Side-chain swaps in a minibinder against Enterococcus signal peptidase I

The target, Enterococcus signal peptidase I or possibly one domain of it, had the sequence MIPTFTEGDRILIDKGKTPKRYELVTLDPLKKPKESYIKRVIGIPNDTIKIDKNTLYLETEDNKIVTVTLDASVANELKGLEKIPKNNYFVMGDNRNHSNDSRSFGLVSIKQIEGVAFFRYYPLNRIGLIQ

The 68-residue starting binder had the sequence VDPAELLDQFLEAIEKIGDVNPERRGEARRYVEIARREPKTEEEIVEAFEEVFKMFPGFKVIEEVRDV

Predicted structure:
Amino acid sequence: MIPTFTEGDRILIDKGKTPKRYELVTLDPLKKPKESYIKRVIGIPNDTIKIDKNTLYLETEDNKIVTVTLDASVANELKGLEKIPKNNYFVMGDNRNHSNDSRSFGLVSIKQIEGVAFFRYYPLNRIGLIQ
Amino acid sequence: VDPAELLDQFLEAIEKIGDVNPERRGEARRYVEIARREPKTEEEIVEAFEEVFKMFPGFKVIEEVRDV
């Protein structure tokens, strides 16, 4: 299912904004100019987390828990963490079955985030402000 | 797609950017006014506004979003 974005959408991002939970961000590709990977922020700094086997339990707002299955390597990497560290985020693609995201590569730092998606200007039949 | 609606969407984006970075708002608005008066293809409109967005250094154009 392709929820919000399609490959090749053209957008404008806000580089000066601190990402909020559930906002869309682009990740710095480092090796492929002009290409940016769009992900949704699920976990933000200071979120309480718990890892049980390969399952992440992430507390969002009071009384809400998000559960996510991690790759075994990521579960081992995050094992023992009780909170998402400062300037770190847990991100997931909206196309959940076809996304290389924090389930596969772990937390991302604010330095890897290019900015918050702001405006889709192409294709024209889906033009508009994002969120 | 209605060209007037497209230009209205670009203007809305420009106004919101200008709330964050007002220095270039007037120049960006003038680009919209010129585009309203001169018939352009949809591709020409998109390309023109990509150049307008570059006027705002706190924002960045991403020409190929990947969802992988």

At the site, the binder's first and third helices lay against a largely hydrophobic target surface formed by L12, F118, F119, Y121, L124 and I127. A binder strand paired with the target's I11 and I13, and the tail continued along target residues E35 to K39. All structures and binding effects were computed, and none was measured experimentally.

Each design carried swaps in the parent sequence, the best binder so far, and replaced it only if predicted to bind better.

With F59->L and I62->V, the binder was predicted to bind about as well as before. In the binder's strand, L59 retained the contacts with target L12, D14 and F118, suggesting that an aromatic ring was unnecessary. The shorter V62 stopped packing against target I11 but kept its backbone hydrogen bond there.

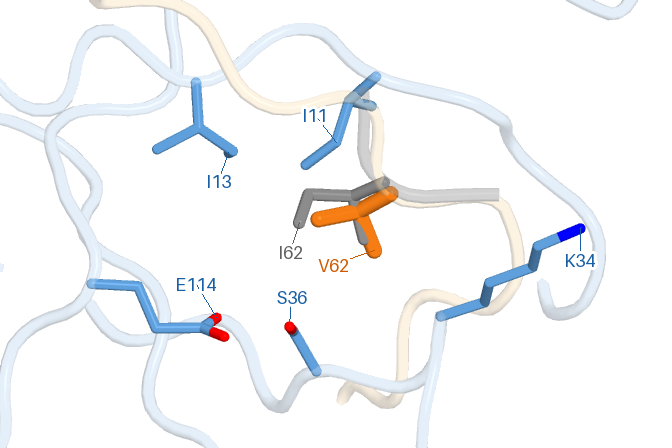
The I62->V swap near target I11, I13 and S36, with the old side chain gray, the new one orange and target residues blue. Dashes in these pictures mark polar contacts in a single prediction; the discussion ignores those that don't recur across predictions.

Next to the parent sequence, the design with E64->N and V68->Q was predicted to bind better, and it became the new parent. In the tail, E64 had sat close to the similarly charged target E35. Neutral N64 hydrogen-bonded to E35 instead and gained a backbone bond with target K34. Q68 simply kept the backbone bond to target K39, so relief of repulsion was the likelier explanation.

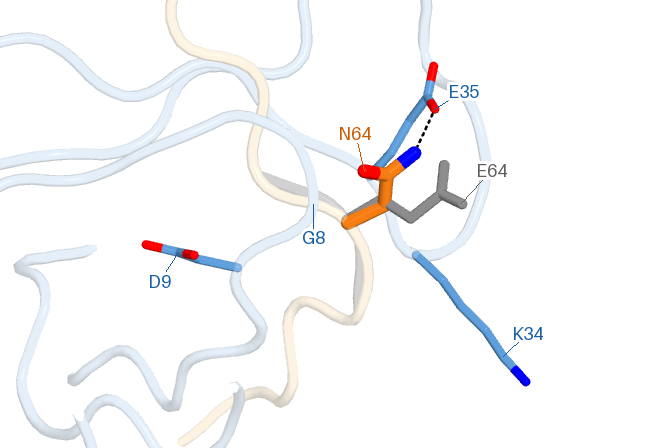
The E64->N swap near target K34 and E35.

A design combining F10->L, F53->V, K60->Q and E63->R was modelled as a weaker binder than its parent. The smaller helix residues L10 and V53 both lost target F119 and Y121. Q60 gave up the salt bridge to target E114, while R63 exchanged a salt bridge with target K34 for a place beside the positive R10. Any of these changes could have contributed.

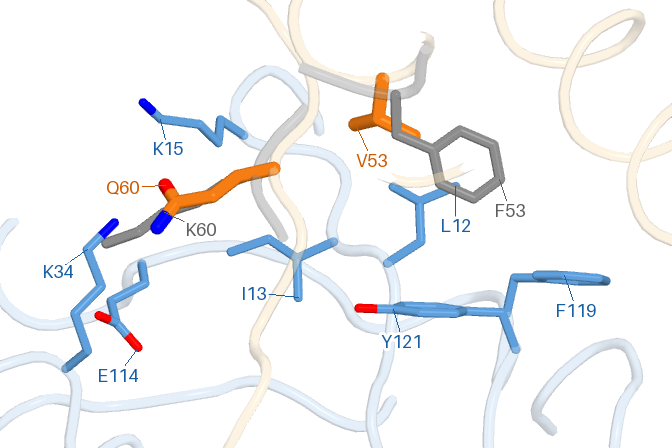
The K60->Q and F53->V swaps among target L12, I13, K15, E114, F119 and Y121.

For F59->Y with E63->N, predicted affinity stayed level. Y59 packed as the phenylalanine had and added a hydrogen bond to target D14, whereas N63 left target K34 for R10. The gain and loss may have cancelled, or both may have been minor.

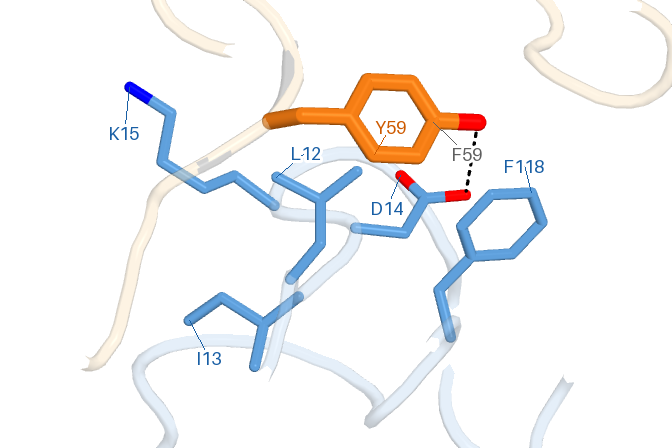
The F59->Y swap near target L12, D14 and F118.

Owing to E50->D and E63->R, the modelled complex weakened. On the third helix, D50 kept the salt bridge to target R10 and the hydrogen bond to Y121, but the shorter side chain no longer packed against that tyrosine. R63 again abandoned target K34 for R10, and the binder's N64 and V65 lost backbone bonds, so shortening was only one possible cause.

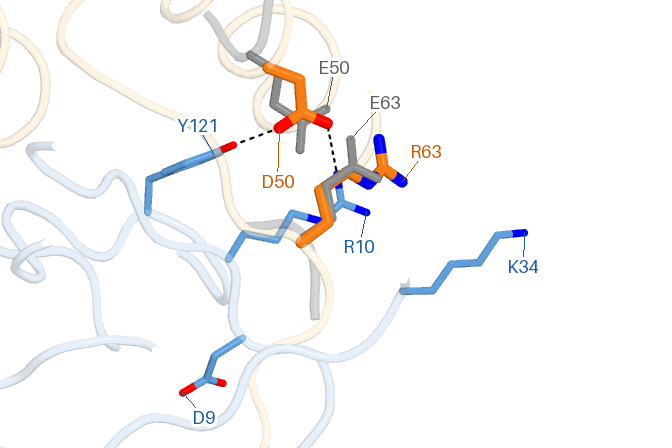
The E63->R and E50->D swaps near target R10, K34 and Y121.

As for I17->P with E50->Y, predicted binding ended up far worse. P17 lost the contact with target F118, and proline, lacking a backbone amide hydrogen, may have distorted the first helix. Y50 still engaged target Y121 but had no charge with which to pair with R10.

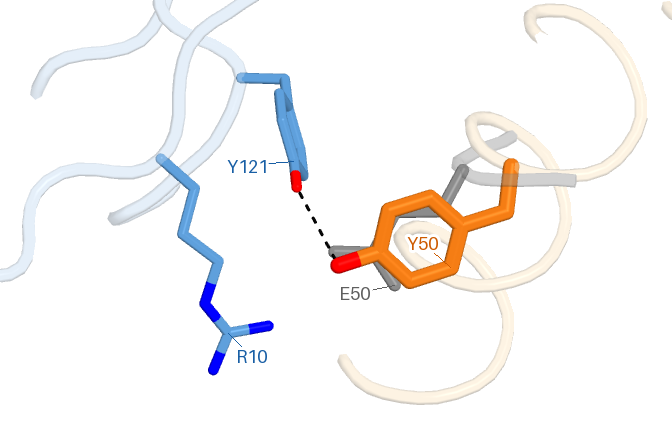
The E50->Y swap near target R10 and Y121.

Compared with the parent sequence, the design with P57->A and K60->Y was predicted to bind far worse. The backbone of P57 had bonded to target K15, and K60 had packed against target I13 and K15 while pairing with E114. The new binder could not be placed reliably, so its contacts offered no explanation.

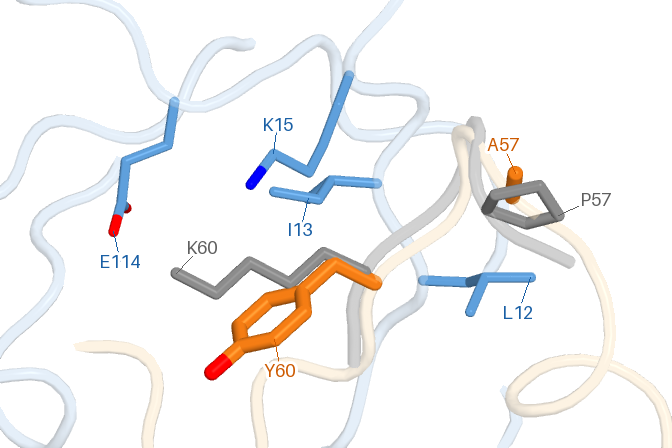
The K60->Y and P57->A swaps near target I13, K15 and E114.

The design built with E50->K and E63->L was computed to be much the weaker binder. K50 still rested against target Y121 but lost both the hydrogen bond to it and the salt bridge to R10. L63 retained packing and a backbone bond with target K34, without the salt bridge. Removing both acidic partners of these basic residues plausibly explained the loss.

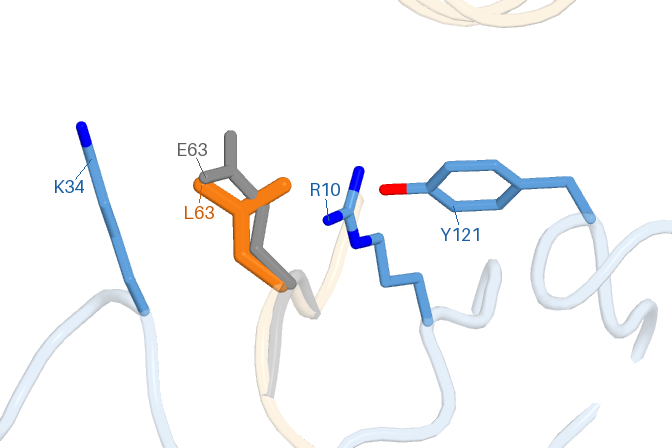
The E63->L swap near target R10, K34 and Y121.

For I45->W, G58->R, F59->V and V65->L together, predicted affinity rose, and this design became the parent sequence. In the loop before the strand, R58 kept glycine's backbone bond with target K15 and added a salt bridge to D14 and packing against G16. V59 still covered target L12 and F118. L65 lost backbone bonds to target G8 and D9 but reached F5 while staying against I11 and I38. Position 45 had no lasting target contact before or after. The new charge pair and hydrophobic contact were plausible contributors, though neither was tested alone.

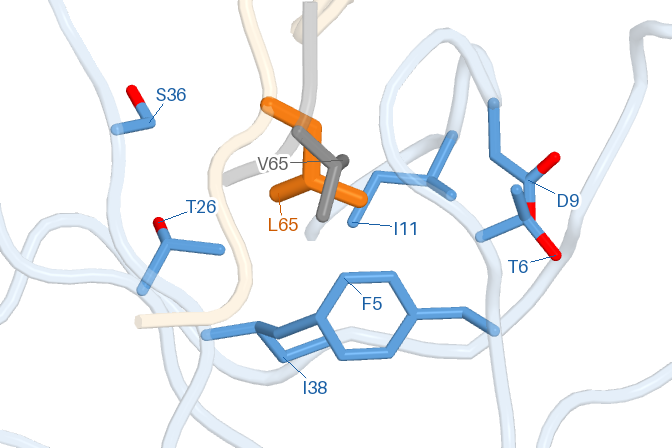
The V65->L swap among target F5, I11 and I38.

With E15->I and E63->K, the modelled complex strengthened, and both swaps passed into the parent sequence. Position 15, on the first helix, made no sustained target contact in either form. E63 had by then come to lie against target R10, and K63 stayed there despite the like charge. The contacts did not explain the improvement.

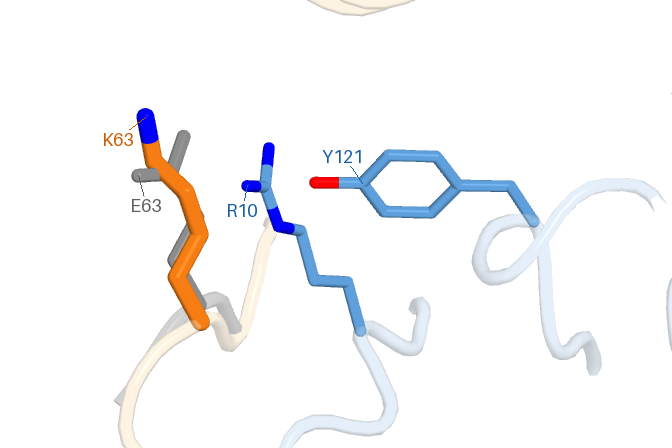
The E63->K swap near target R10 and Y121.

With F53->M and R58->L, the binder was expected to bind far worse. M53 kept target L12 but lost Y121, perhaps because a flexible chain filled the space less well than a ring. L58 retained the backbone bond with target K15 but neither the D14 salt bridge nor the G16 contact.

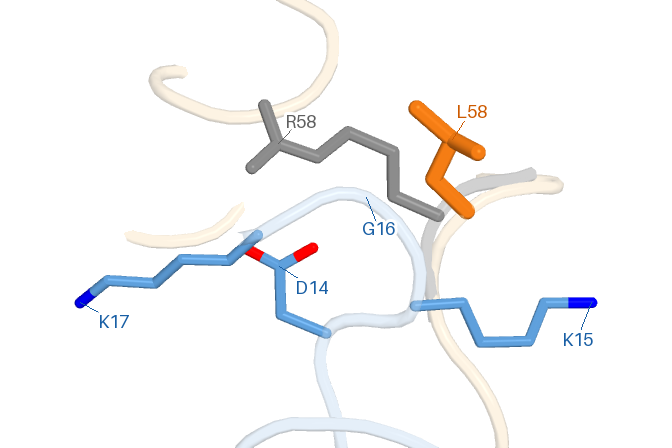
The R58->L swap near target D14, K15 and G16.

Next to its parent, the design with A13->V and Q68->M showed far poorer predicted binding. M68 preserved the backbone bonds to target K39 and N100 and added packing against Y37. On the first helix, V13 kept target F118 but traded F119 for L129, and the binder's Q9 and I17 also lost aromatic contacts. This suggested that the branched valine crowded a closely fitted helix face.

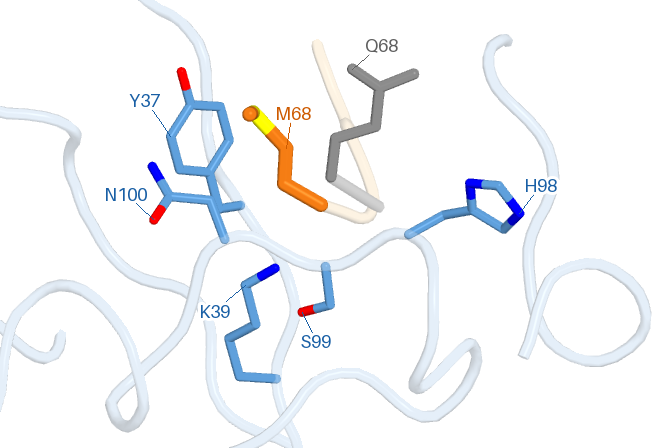
The Q68->M swap near target Y37, K39 and N100.

Introducing I17->F and D67->N gave a design predicted to be the weaker binder. F17 kept target D14 and F118 and reached K17, but the binder's A13 lost target F119, possibly because the larger ring shifted the helix. In the tail, D67 had only grazed the target, whereas N67 hydrogen-bonded to the backbone of target F5.

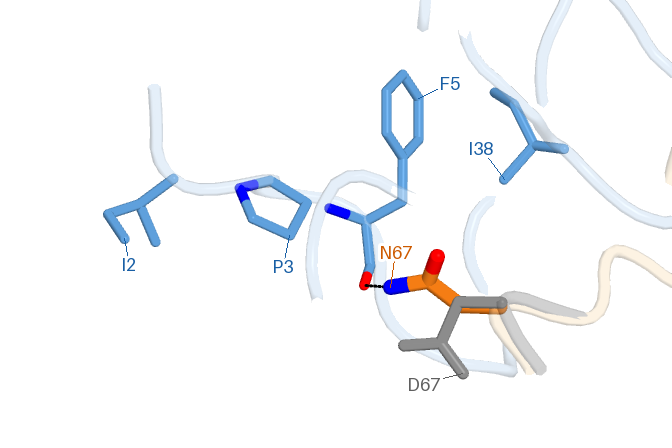
The D67->N swap near target F5 and I38.

For R66->H with D67->N, computed affinity remained about level. H66 lost arginine's salt bridges to target E7 and E35, but hydrogen-bonded to E7, packed against E35 and Y37, and kept the backbone bonds with S36 and I38. N67 again bonded to target F5. Its tolerance here pointed to F17 as the likelier liability in the preceding design.

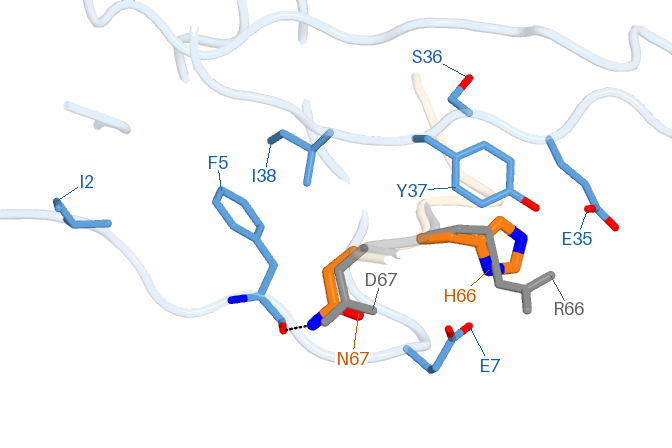
The R66->H and D67->N swaps near target F5, E7, E35 and Y37.

After R58->K and Q68->H, the complex was predicted to hold about as before. K58 lost the packing against target G16 but preserved the D14 salt bridge, consistent with charge mattering more than shape there. H68 kept the bond to target K39 and exchanged its N100 bond for packing against Y37.

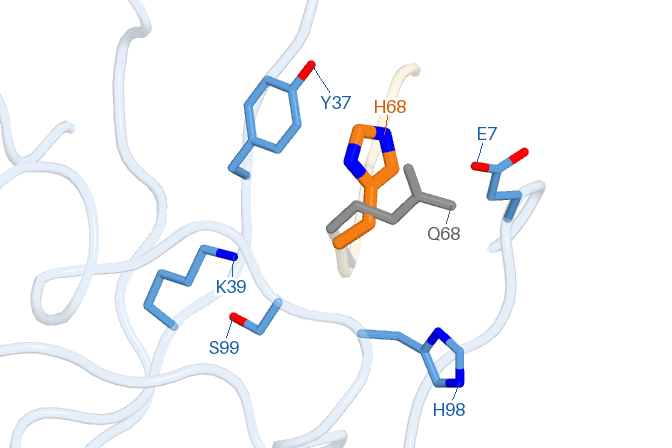
The Q68->H swap near target Y37 and K39.

As for F10->H with R66->H, modelled binding ended up far worse. The more polar H10 kept target F119 but lost L12 and touched G128, while the binder's A13 came away from target F118 and F119. H66 hydrogen-bonded to target E7 and E35 in place of the salt bridges. Since H66 had been tolerated earlier, disruption of the hydrophobic helix face was the more probable cause.

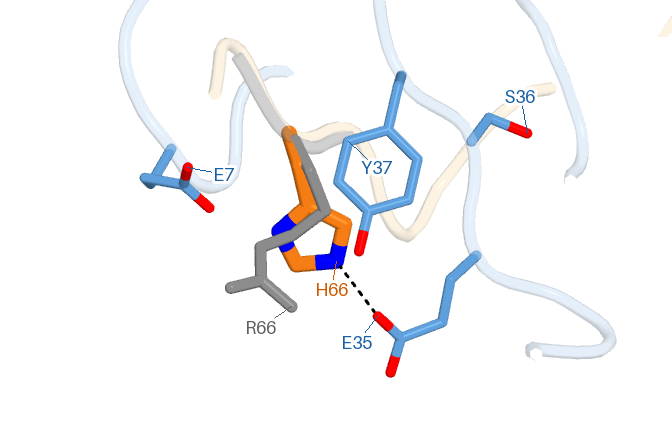
The R66->H swap near target E7, E35 and Y37.

Relative to the parent sequence, the design with L6->D and K63->I was predicted to bind far worse. D6 brought a charge against target I127 and lost F119, as did the binder's Q9 and A13. I63 still packed against target R10, now without the like charge. Placing a carboxylate on a hydrophobic surface seemed the likelier penalty.

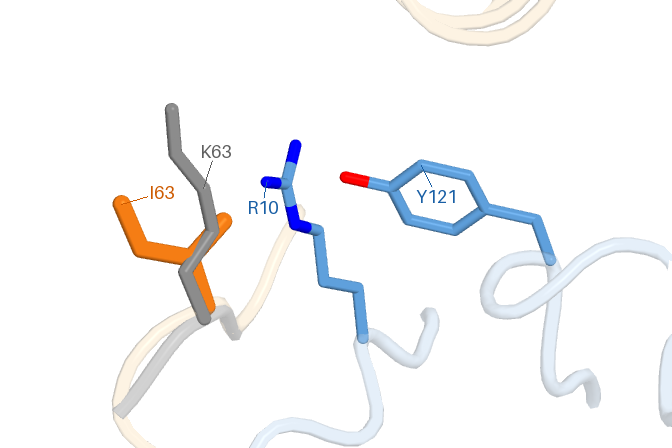
The K63->I swap near target R10 and Y121.

The best design overall carried E15->I, I45->W, G58->R, F59->V, E63->K, E64->N, V65->L and V68->Q. It was predicted to bind far better than the starting binder, with a confidently modelled interface, and had the sequence VDPAELLDQFLEAIIKIGDVNPERRGEARRYVEIARREPKTEEEWVEAFEEVFKMFPRVKVIKNLRDQ

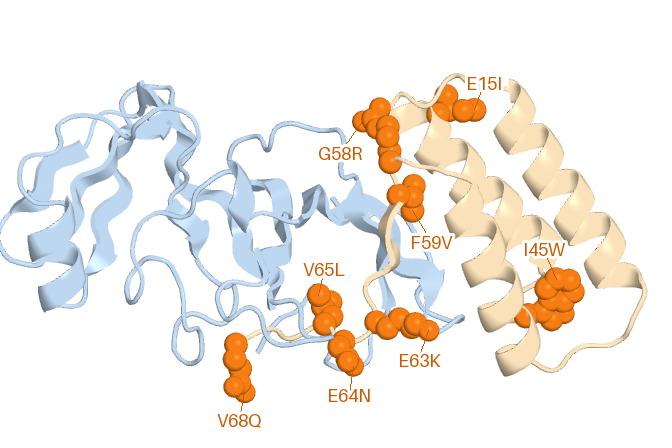
The final complex, with the target pale blue, the binder pale orange and side chains that differ from the start as orange spheres.

Because swaps were always made in combination, the preferences at individual positions remained inferences. The predictions favored a closely fitted hydrophobic face against target L12, F118, F119, Y121 and I127, built from binder L6, F10, a small A13, I17 and F53. Designs that put polar residues at 6 or 10, valine at 13, proline or phenylalanine at 17, or non-aromatic residues at 53 all fared worse.

Around that face, the predictions favored complementary charges: binder E50 for target R10 and Y121, arginine or lysine at 58 for target D14, and K60 for target E114. They also favored a neutral polar residue over an acid at 64, beside target E35, and leucine at 65 against target F5, I11 and I38. Binder positions 60, 62, 64, 66 and 68 held the strand and tail in place through backbone hydrogen bonds. Position 59 accepted aliphatic or aromatic side chains, 66 to 68 tolerated several polar ones, and 63 followed no simple charge rule. The changes most to be avoided, according to the predictions, were those that disturbed the helix packing or removed the charge pairs around it.